# Fitting a nanobody to a 4Fe-4S binding protein

How can a binder grip a surface where greasy side chains lie among polar groups and exposed backbone? Burying the greasy parts is favorable, but covering a polar group costs it its water, and the binder must offer something in return. This site on a 4Fe-4S binding protein from a Theionarchaea archaeon poses that problem across helices and loops.

Target sequence: MWHNIPRERIPWFPTVDEEKCTGCRTCFEFCPHSVYEMKGDAVHVSHPYQCVVGCSNCQALCPQGAISFPDIREVRTLIAGLRKDEPPEEDTPRR

Starting nanobody: DVQLQASGGGSVQAGGSLRLSCVASQNISSFPGMGWYRQVPGSQRERVALIESYGPYYAGSVEGRFTISRDNAKNSIYLQMNNLKPEDSAVYYCRAFSPSSYWGQGTQVTVSS

Predicted starting complex, target first:
Amino acid sequence: MWHNIPRERIPWFPTVDEEKCTGCRTCFEFCPHSVYEMKGDAVHVSHPYQCVVGCSNCQALCPQGAISFPDIREVRTLIAGLRKDEPPEEDTPRR
Amino acid sequence: DVQLQASGGGSVQAGGSLRLSCVASQNISSFPGMGWYRQVPGSQRERVALIESYGPYYAGSVEGRFTISRDNAKNSIYLQMNNLKPEDSAVYYCRAFSPSSYWGQGTQVTVSS
Repeated sequence: MWHNIPRERIPWFPTVDEEKCTGCRTCFEFCPHSVYEMKGDAVHVSHPYQCVVGCSNCQALCPQGAISFPDIREVRTLIAGLRKDEPPEEDTPRR
Repeated sequence: DVQLQASGGGSVQAGGSLRLSCVASQNISSFPGMGWYRQVPGSQRERVALIESYGPYYAGSVEGRFTISRDNAKNSIYLQMNNLKPEDSAVYYCRAFSPSSYWGQGTQVTVSS
């Protein structure tokens, strides 16, 4: 769960362009959340939902520019829409 | 280029402590991250601890026993290693992301049972 939203409903995770990636392993070795795995010489985004929402450090670290993320503003808009489905004051009974 | 000088390794009995130090050749305050990695012969280097924008992070096997810290005034990071176990024996490497990746020289840690 991410702030009472299932993490899987938030599309924040890296995408790796296979044609640009050289297999240098920097993203895999940096990320503390196990988002990436190495499959032979290729990096794979095996656990996209372990990525911290809003984090793009691996993009900045990639020497080939092979890593991209969605537009953070679009993801924030999506998150705001998801929060409107959970009004916590309505779940508190008055006596 | 960033040069990193690691030190503080050595031999210690199980349950003991060591403190590793890593000094960078330039200001580290703007680096995206710095961390400690270790390698046992025949294995890949593994991340032990990392300090970056969202906080310090630890491998599960060392959490609660190791503490990474950063001193920007000394251009240094440290790894305080407490309650050491034989499985912590490895060569420990300091790494900086600036944003290019740089490694320090390894420092051997040996923990006897």

Every structure and effect described here comes from a computer model of the interface, not from measurement. Residues are numbered sequentially along each chain, not by an antibody scheme. Edits are always in the nanobody, and each mutant is compared with the parent sequence, the best design up to that point.

## 1. Phe97Val

What happens when CDR3 trades a ring for a small branched side chain? Phe97Val is a far poorer predicted binder, and the model cannot place it reliably. In the parent sequence, Phe97 rests against target Thr26, Phe30 and Leu61. Valine is also hydrophobic, but probably too short to span that patch.

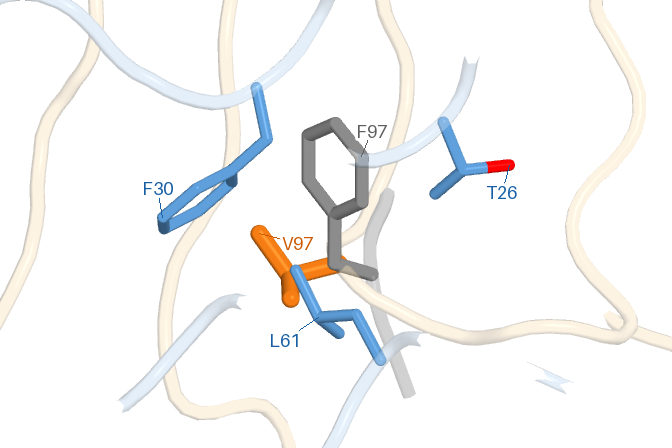
Phe97Val overlaid on the parent pose, with the old side chain gray, the new one orange, and target Thr26, Phe30 and Leu61 blue. Here and below, any dashes link polar atoms that lie close in one sampled model; the description keeps to bonds found in a majority of the models.

## 2. Glu52Asn, Ser53Pro and Pro99Tyr

How do Glu52Asn and Ser53Pro in CDR2 combine with Pro99Tyr in CDR3? By the model, this mutant is much less likely to bind, and its pose is uncertain. In the parent sequence, Glu52 lies against target Phe30 and hydrogen-bonds to target Asn57, which Ser53 grazes. Pro99 covers target Leu61. Moving prolines could reshape both loops, but no single edit can be blamed.

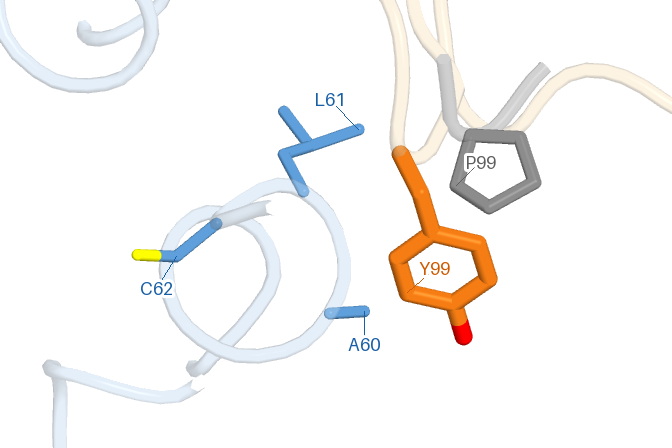
Pro99Tyr overlaid on the parent pose, beside target Ala60, Leu61 and Cys62.

## 3. Gly33Lys

What does a lysine do at this CDR1 position? Gly33Lys makes a much poorer predicted binder, with no dependable pose. Gly33 just brushes target Phe30, so there may be little room for a long, charged side chain.

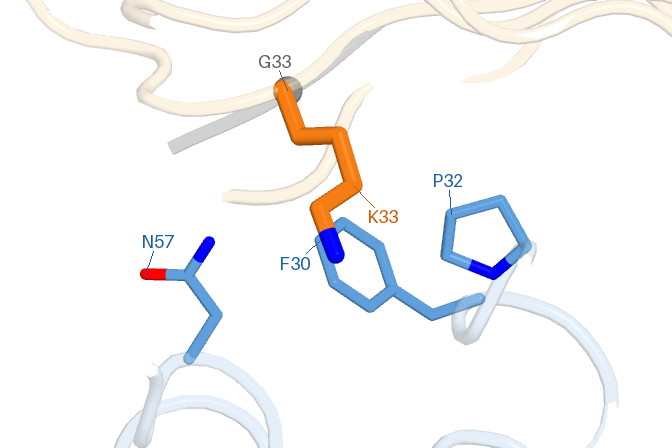
Gly33Lys overlaid on the parent pose, near target Phe30, Pro32 and Asn57.

## 4. Gly33Arg

How does arginine fare in the same place? Gly33Arg is also far less likely to bind, by the model, and has no settled position. Its flat guanidinium group can stack on aromatic rings, yet nearby target Phe30 brings no rescue. Crowding, charge or lost backbone freedom could explain both results at this glycine.

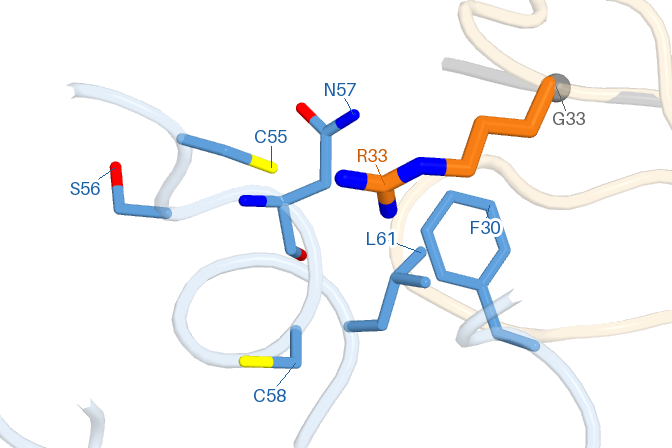
Gly33Arg overlaid on the parent pose, with target Phe30, Asn57 and Leu61 among the residues drawn.

## 5. Glu52Ile

What follows when an acid in CDR2 becomes a hydrocarbon? Glu52Ile is about as good a predicted binder as the parent sequence, which stays. Isoleucine keeps the contact with target Phe30 but cannot hydrogen-bond to target Asn57. Hydrophobic packing may offset the lost bond.

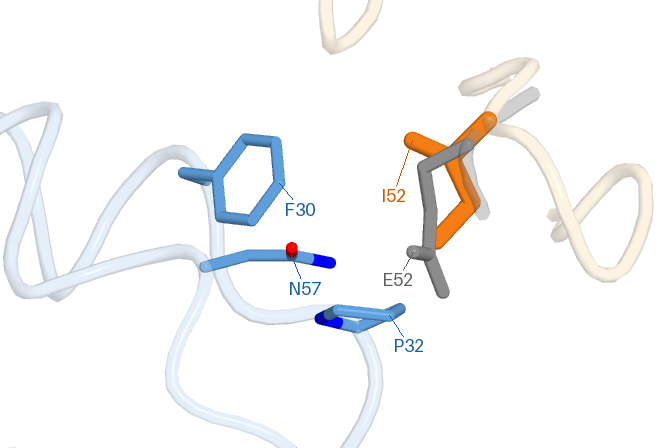
Glu52Ile beside target Phe30, Pro32 and Asn57.

## 6. Glu52Ala

What if only a methyl group remains there? The model makes Glu52Ala much less likely to bind and finds no trustworthy pose. Alanine cannot bond to target Asn57 through its side chain, and probably falls short of target Phe30. Given the isoleucine result, losing the bond seems tolerable, while losing the packing too does not.

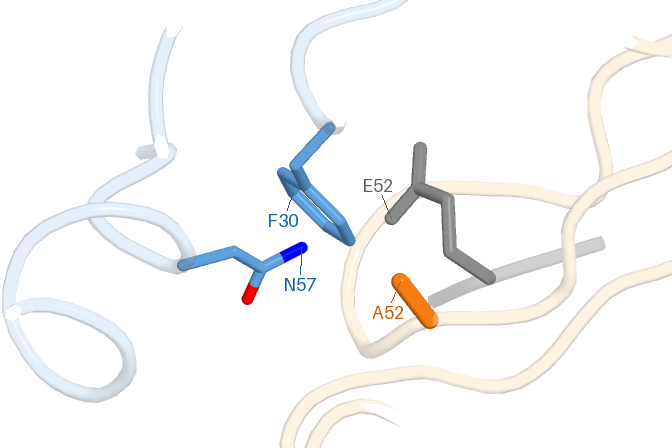
Glu52Ala with target Phe30 and Asn57.

## 7. Tyr54Asn

How does a small amide compare with a ring in CDR2? Tyr54Asn is a better predicted binder and becomes the parent sequence. Tyr54 packs against target Val52 and Cys55 and hydrogen-bonds to the backbone of target Gly54, whereas Asn54 only skims target Val52, Cys55 and Asn57. Meanwhile, binder Ser53 gains a hydrogen bond to target Asn57. The smaller residue may let the loop settle more comfortably.

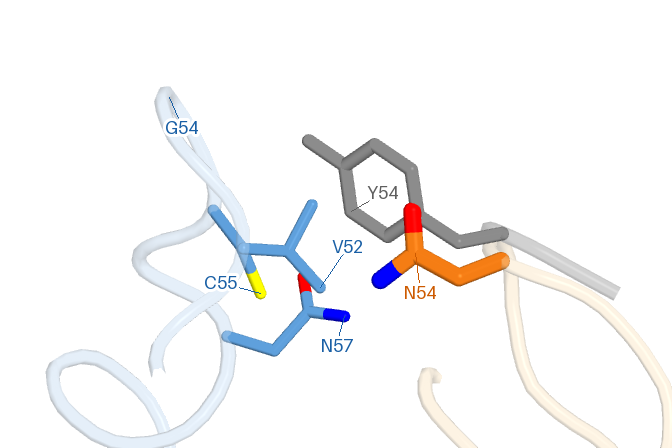
Tyr54Asn near target Val52, Gly54, Cys55 and Asn57.

## 8. Asn54Arg

What does a long, charged side chain do here? Asn54Arg is more likely to bind, by the model, and is carried forward. Arginine restores the packing on target Val52 and Cys55 and the bond to the backbone of target Gly54, while binder Ser53 loses its bond. These contacts resemble tyrosine's, so they cannot explain the whole gain. Flexibility may let arginine make them with less strain.

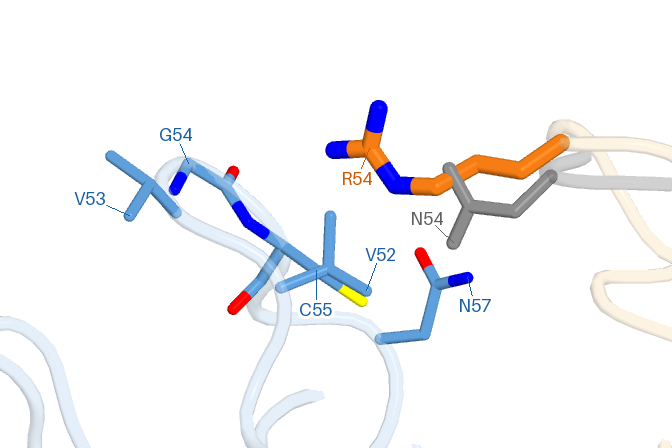
Asn54Arg alongside target Val52, Val53, Gly54, Cys55 and Asn57.

## 9. Leu50Ile, Tyr57Asn and Pro99Leu

What comes of Leu50Ile and Tyr57Asn in CDR2, together with Pro99Leu in CDR3? The mutant is a far poorer predicted binder that the model cannot position with confidence. In the parent sequence, Leu50 contacts target Phe30 and Pro32, Tyr57 contacts target Pro32 and His33, and Pro99 contacts target Leu61. Each edit alters a packing surface, and their effects cannot be separated.

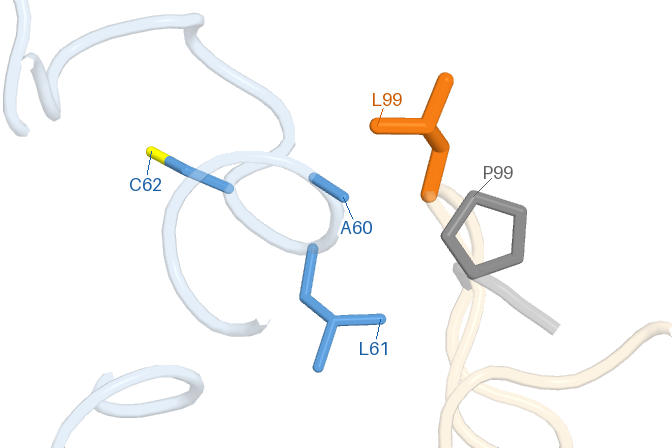
Pro99Leu beside target Ala60, Leu61 and Cys62.

## 10. Phe97Met

How does a flexible hydrophobic chain serve in CDR3? Phe97Met is much less likely to bind, by the model, with no reliable pose. Methionine reaches farther than valine, so the patch of target Thr26, Phe30 and Leu61 seems to need more than greasy length, perhaps a flat, rigid face.

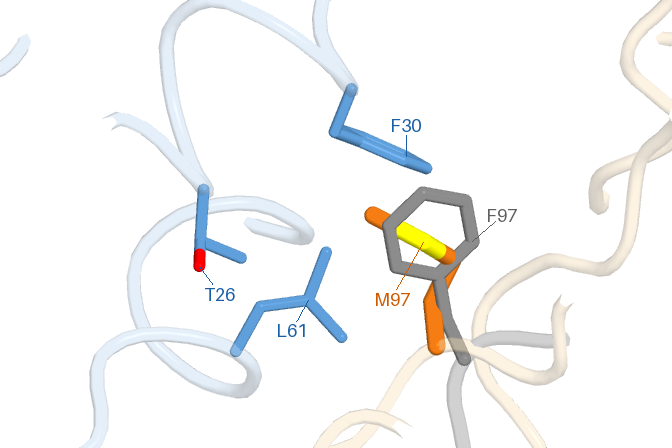
Phe97Met with target Thr26, Phe30 and Leu61.

## 11. Phe97Tyr

What does adding a hydroxyl to the ring do? Phe97Tyr gives a better predicted binder and the next parent sequence. The ring stays on target Phe30 and Leu61 but eases off target Thr26. Binder Ser53 regains its bond to target Asn57, and Pro99 reaches target Pro63.

The framework adjusts too. Binder Arg47 swaps a backbone bond from target Cys31 to Phe30, while binder Tyr37 and Gln44 lose their bonds to the target's Glu29 backbone and Arg25, respectively. The hydroxyl has no evident bonding partner on the target, so it may act by shifting how the nanobody sits.

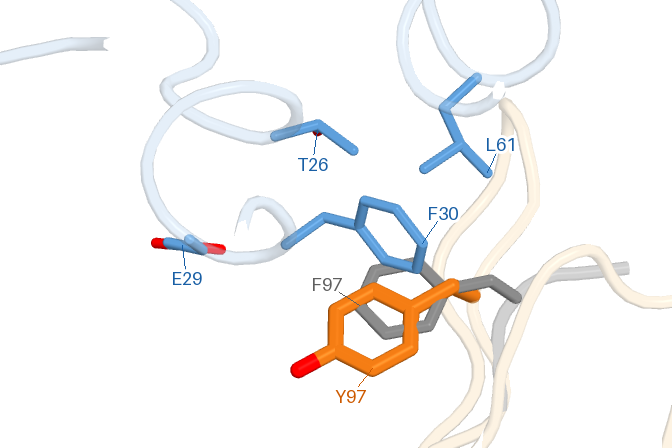
Phe97Tyr beside target Thr26, Glu29, Phe30 and Leu61.

## 12. Arg54Thr, Tyr97Phe and Ser98Gly

How does Arg54Thr in CDR2 combine with Tyr97Phe and Ser98Gly in CDR3? The model rates this mutant far less likely to bind and leaves its pose unresolved. Threonine probably lacks arginine's reach toward target Val52, Gly54 and Cys55. Phenylalanine undoes the previous gain, and glycine may loosen CDR3 where Ser98 lightly touches target Thr26 and Leu61. Any of these could contribute.

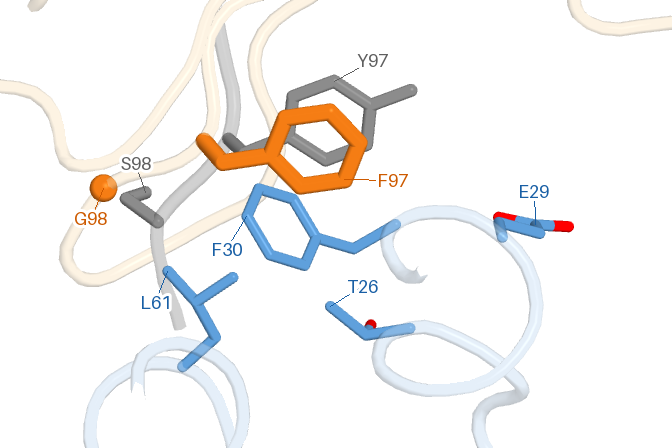
Tyr97Phe and Ser98Gly near target Thr26, Glu29, Phe30 and Leu61.

## 13. Glu52Asp

What is the effect of shortening the CDR2 acid by one carbon? Glu52Asp is about equally likely to bind, by the model, so the parent sequence keeps glutamate. Aspartate preserves both the contact with target Phe30 and the bond to target Asn57, which fits the even result.

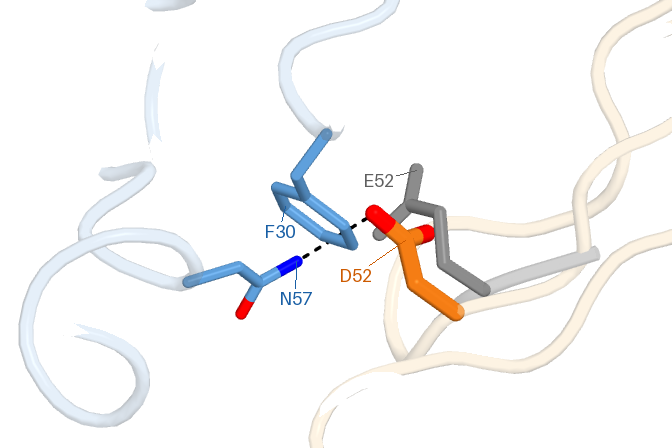
Glu52Asp with target Phe30 and Asn57.

## 14. Tyr97Leu

How does leucine compare with the CDR3 tyrosine? Tyr97Leu is a much poorer predicted binder, with no convincing pose. Like valine and methionine, it offers target Phe30 and Leu61 hydrocarbon without a ring, strengthening the inference that this spot favors an aromatic face.

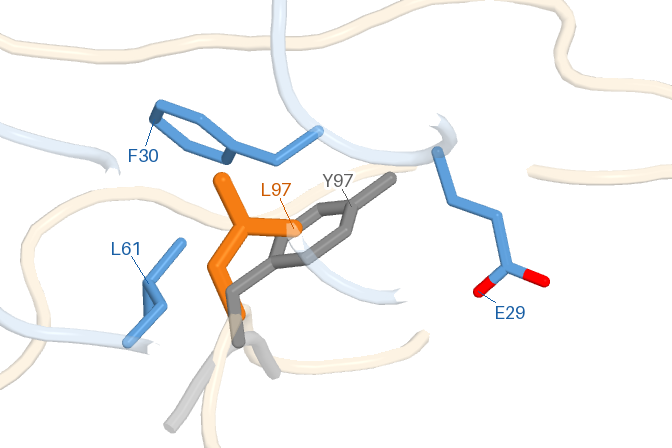
Tyr97Leu overlaid on the parent pose, near target Glu29, Phe30 and Leu61.

## 15. Tyr57Ser

What happens when this CDR2 residue keeps a hydroxyl but loses its ring? Tyr57Ser is far less likely to bind, by the model, and its placement is uncertain. Tyr57 lies against target Pro32 and His33 and also hydrogen-bonds to that histidine. Aromatic rings pack well on proline, and serine is probably too short to replace either the packing or the bond.

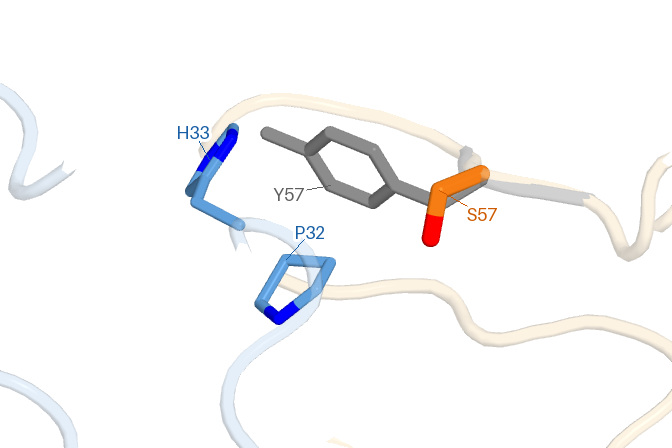
Tyr57Ser overlaid on the parent pose, beside target Pro32 and His33.

## 16. Ser29Tyr, Glu52Asp and Arg54Asn

What results from Ser29Tyr in CDR1 with Glu52Asp and Arg54Asn in CDR2? This mutant is a better predicted binder, and all three edits enter the parent sequence. Neither serine nor tyrosine at binder position 29 touches the target steadily. Asp52 keeps the bond to target Asn57 but no longer packs on target Phe30, and Asn54 gives up arginine's contacts for light ones. Binder Pro32 gains packing on target Asn57 and Ala60, while binder Arg95 loses its salt bridge to target Glu29.

On their own, aspartate is neutral and asparagine trails arginine. Tyr29 may reposition CDR1, or the edits may cooperate, but no mutant isolates the cause.

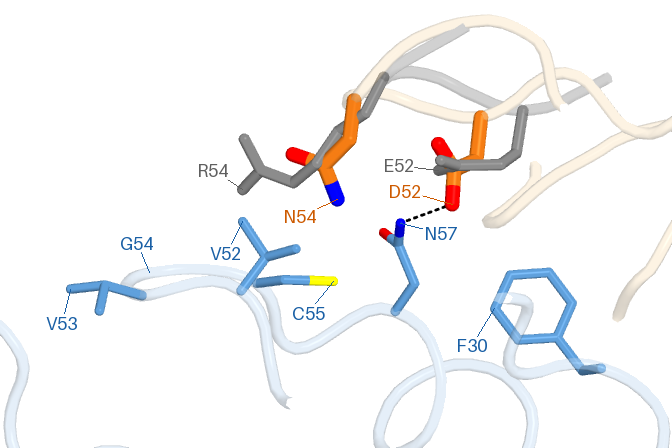
Arg54Asn and Glu52Asp near target Phe30, Val52, Gly54, Cys55 and Asn57.

## 17. Tyr97Phe

What does removing the CDR3 hydroxyl do in this setting? Tyr97Phe is a far poorer predicted binder. Phenylalanine still covers target Phe30 and Leu61 and adds target Glu29. Binder Tyr37 bonds to the backbone of target Glu29, Arg47 packs on target Pro32, and Asp52 on target Phe30. These added contacts do not explain the drop, but the preference for tyrosine agrees with mutant 11.

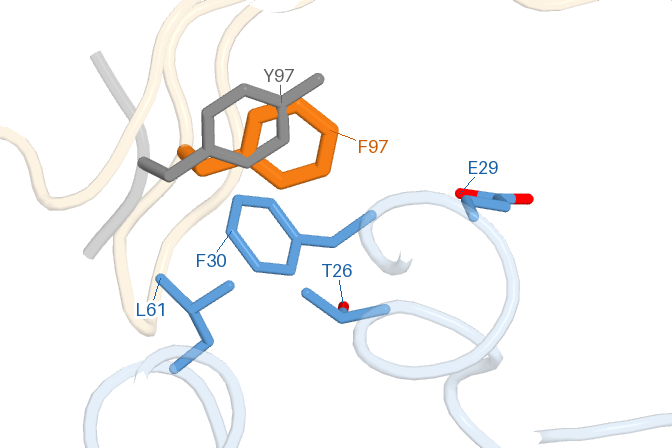
Tyr97Phe beside target Thr26, Glu29, Phe30 and Leu61.

## What the predictions favor

The best design is mutant 16, which differs from the start by Ser29Tyr, Glu52Asp, Tyr54Asn and Phe97Tyr. It is a far better predicted binder, with a confidently modelled interface.

Final nanobody: DVQLQASGGGSVQAGGSLRLSCVASQNIYSFPGMGWYRQVPGSQRERVALIDSNGPYYAGSVEGRFTISRDNAKNSIYLQMNNLKPEDSAVYYCRAYSPSSYWGQGTQVTVSS

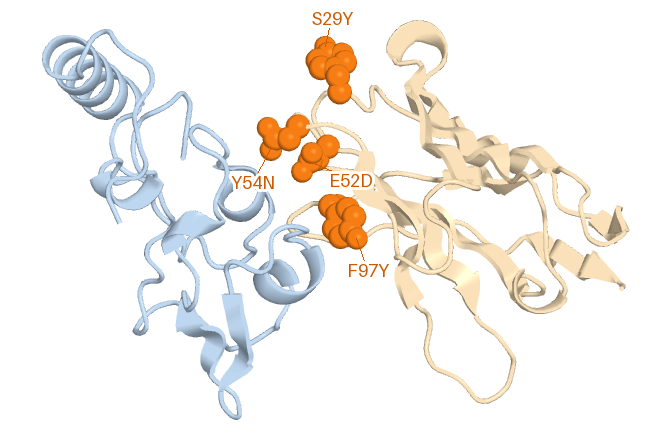
The final complex, with the target pale blue, the binder pale orange and the side chains that differ from the start as orange spheres.

The predictions favor an aromatic ring at binder position 97, preferably tyrosine, against the target's helical Phe30 and Leu61. They also favor Tyr57 against the target's Pro32 and His33 loop. Binder Leu50, Pro32 and Pro99 extend the hydrophobic cover, and framework Arg47 bonds to the backbone of target Glu29 and Phe30, though none of these four is tested alone.

Target Asn57 takes hydrogen bonds from binder Asp52 and Ser53. Position 52 accepts either acid or isoleucine, while position 54 favors arginine or asparagine, depending on the surrounding sequence.

The model disfavors valine, methionine or leucine at binder position 97, serine at 57, alanine at 52, and long basic side chains in place of Gly33.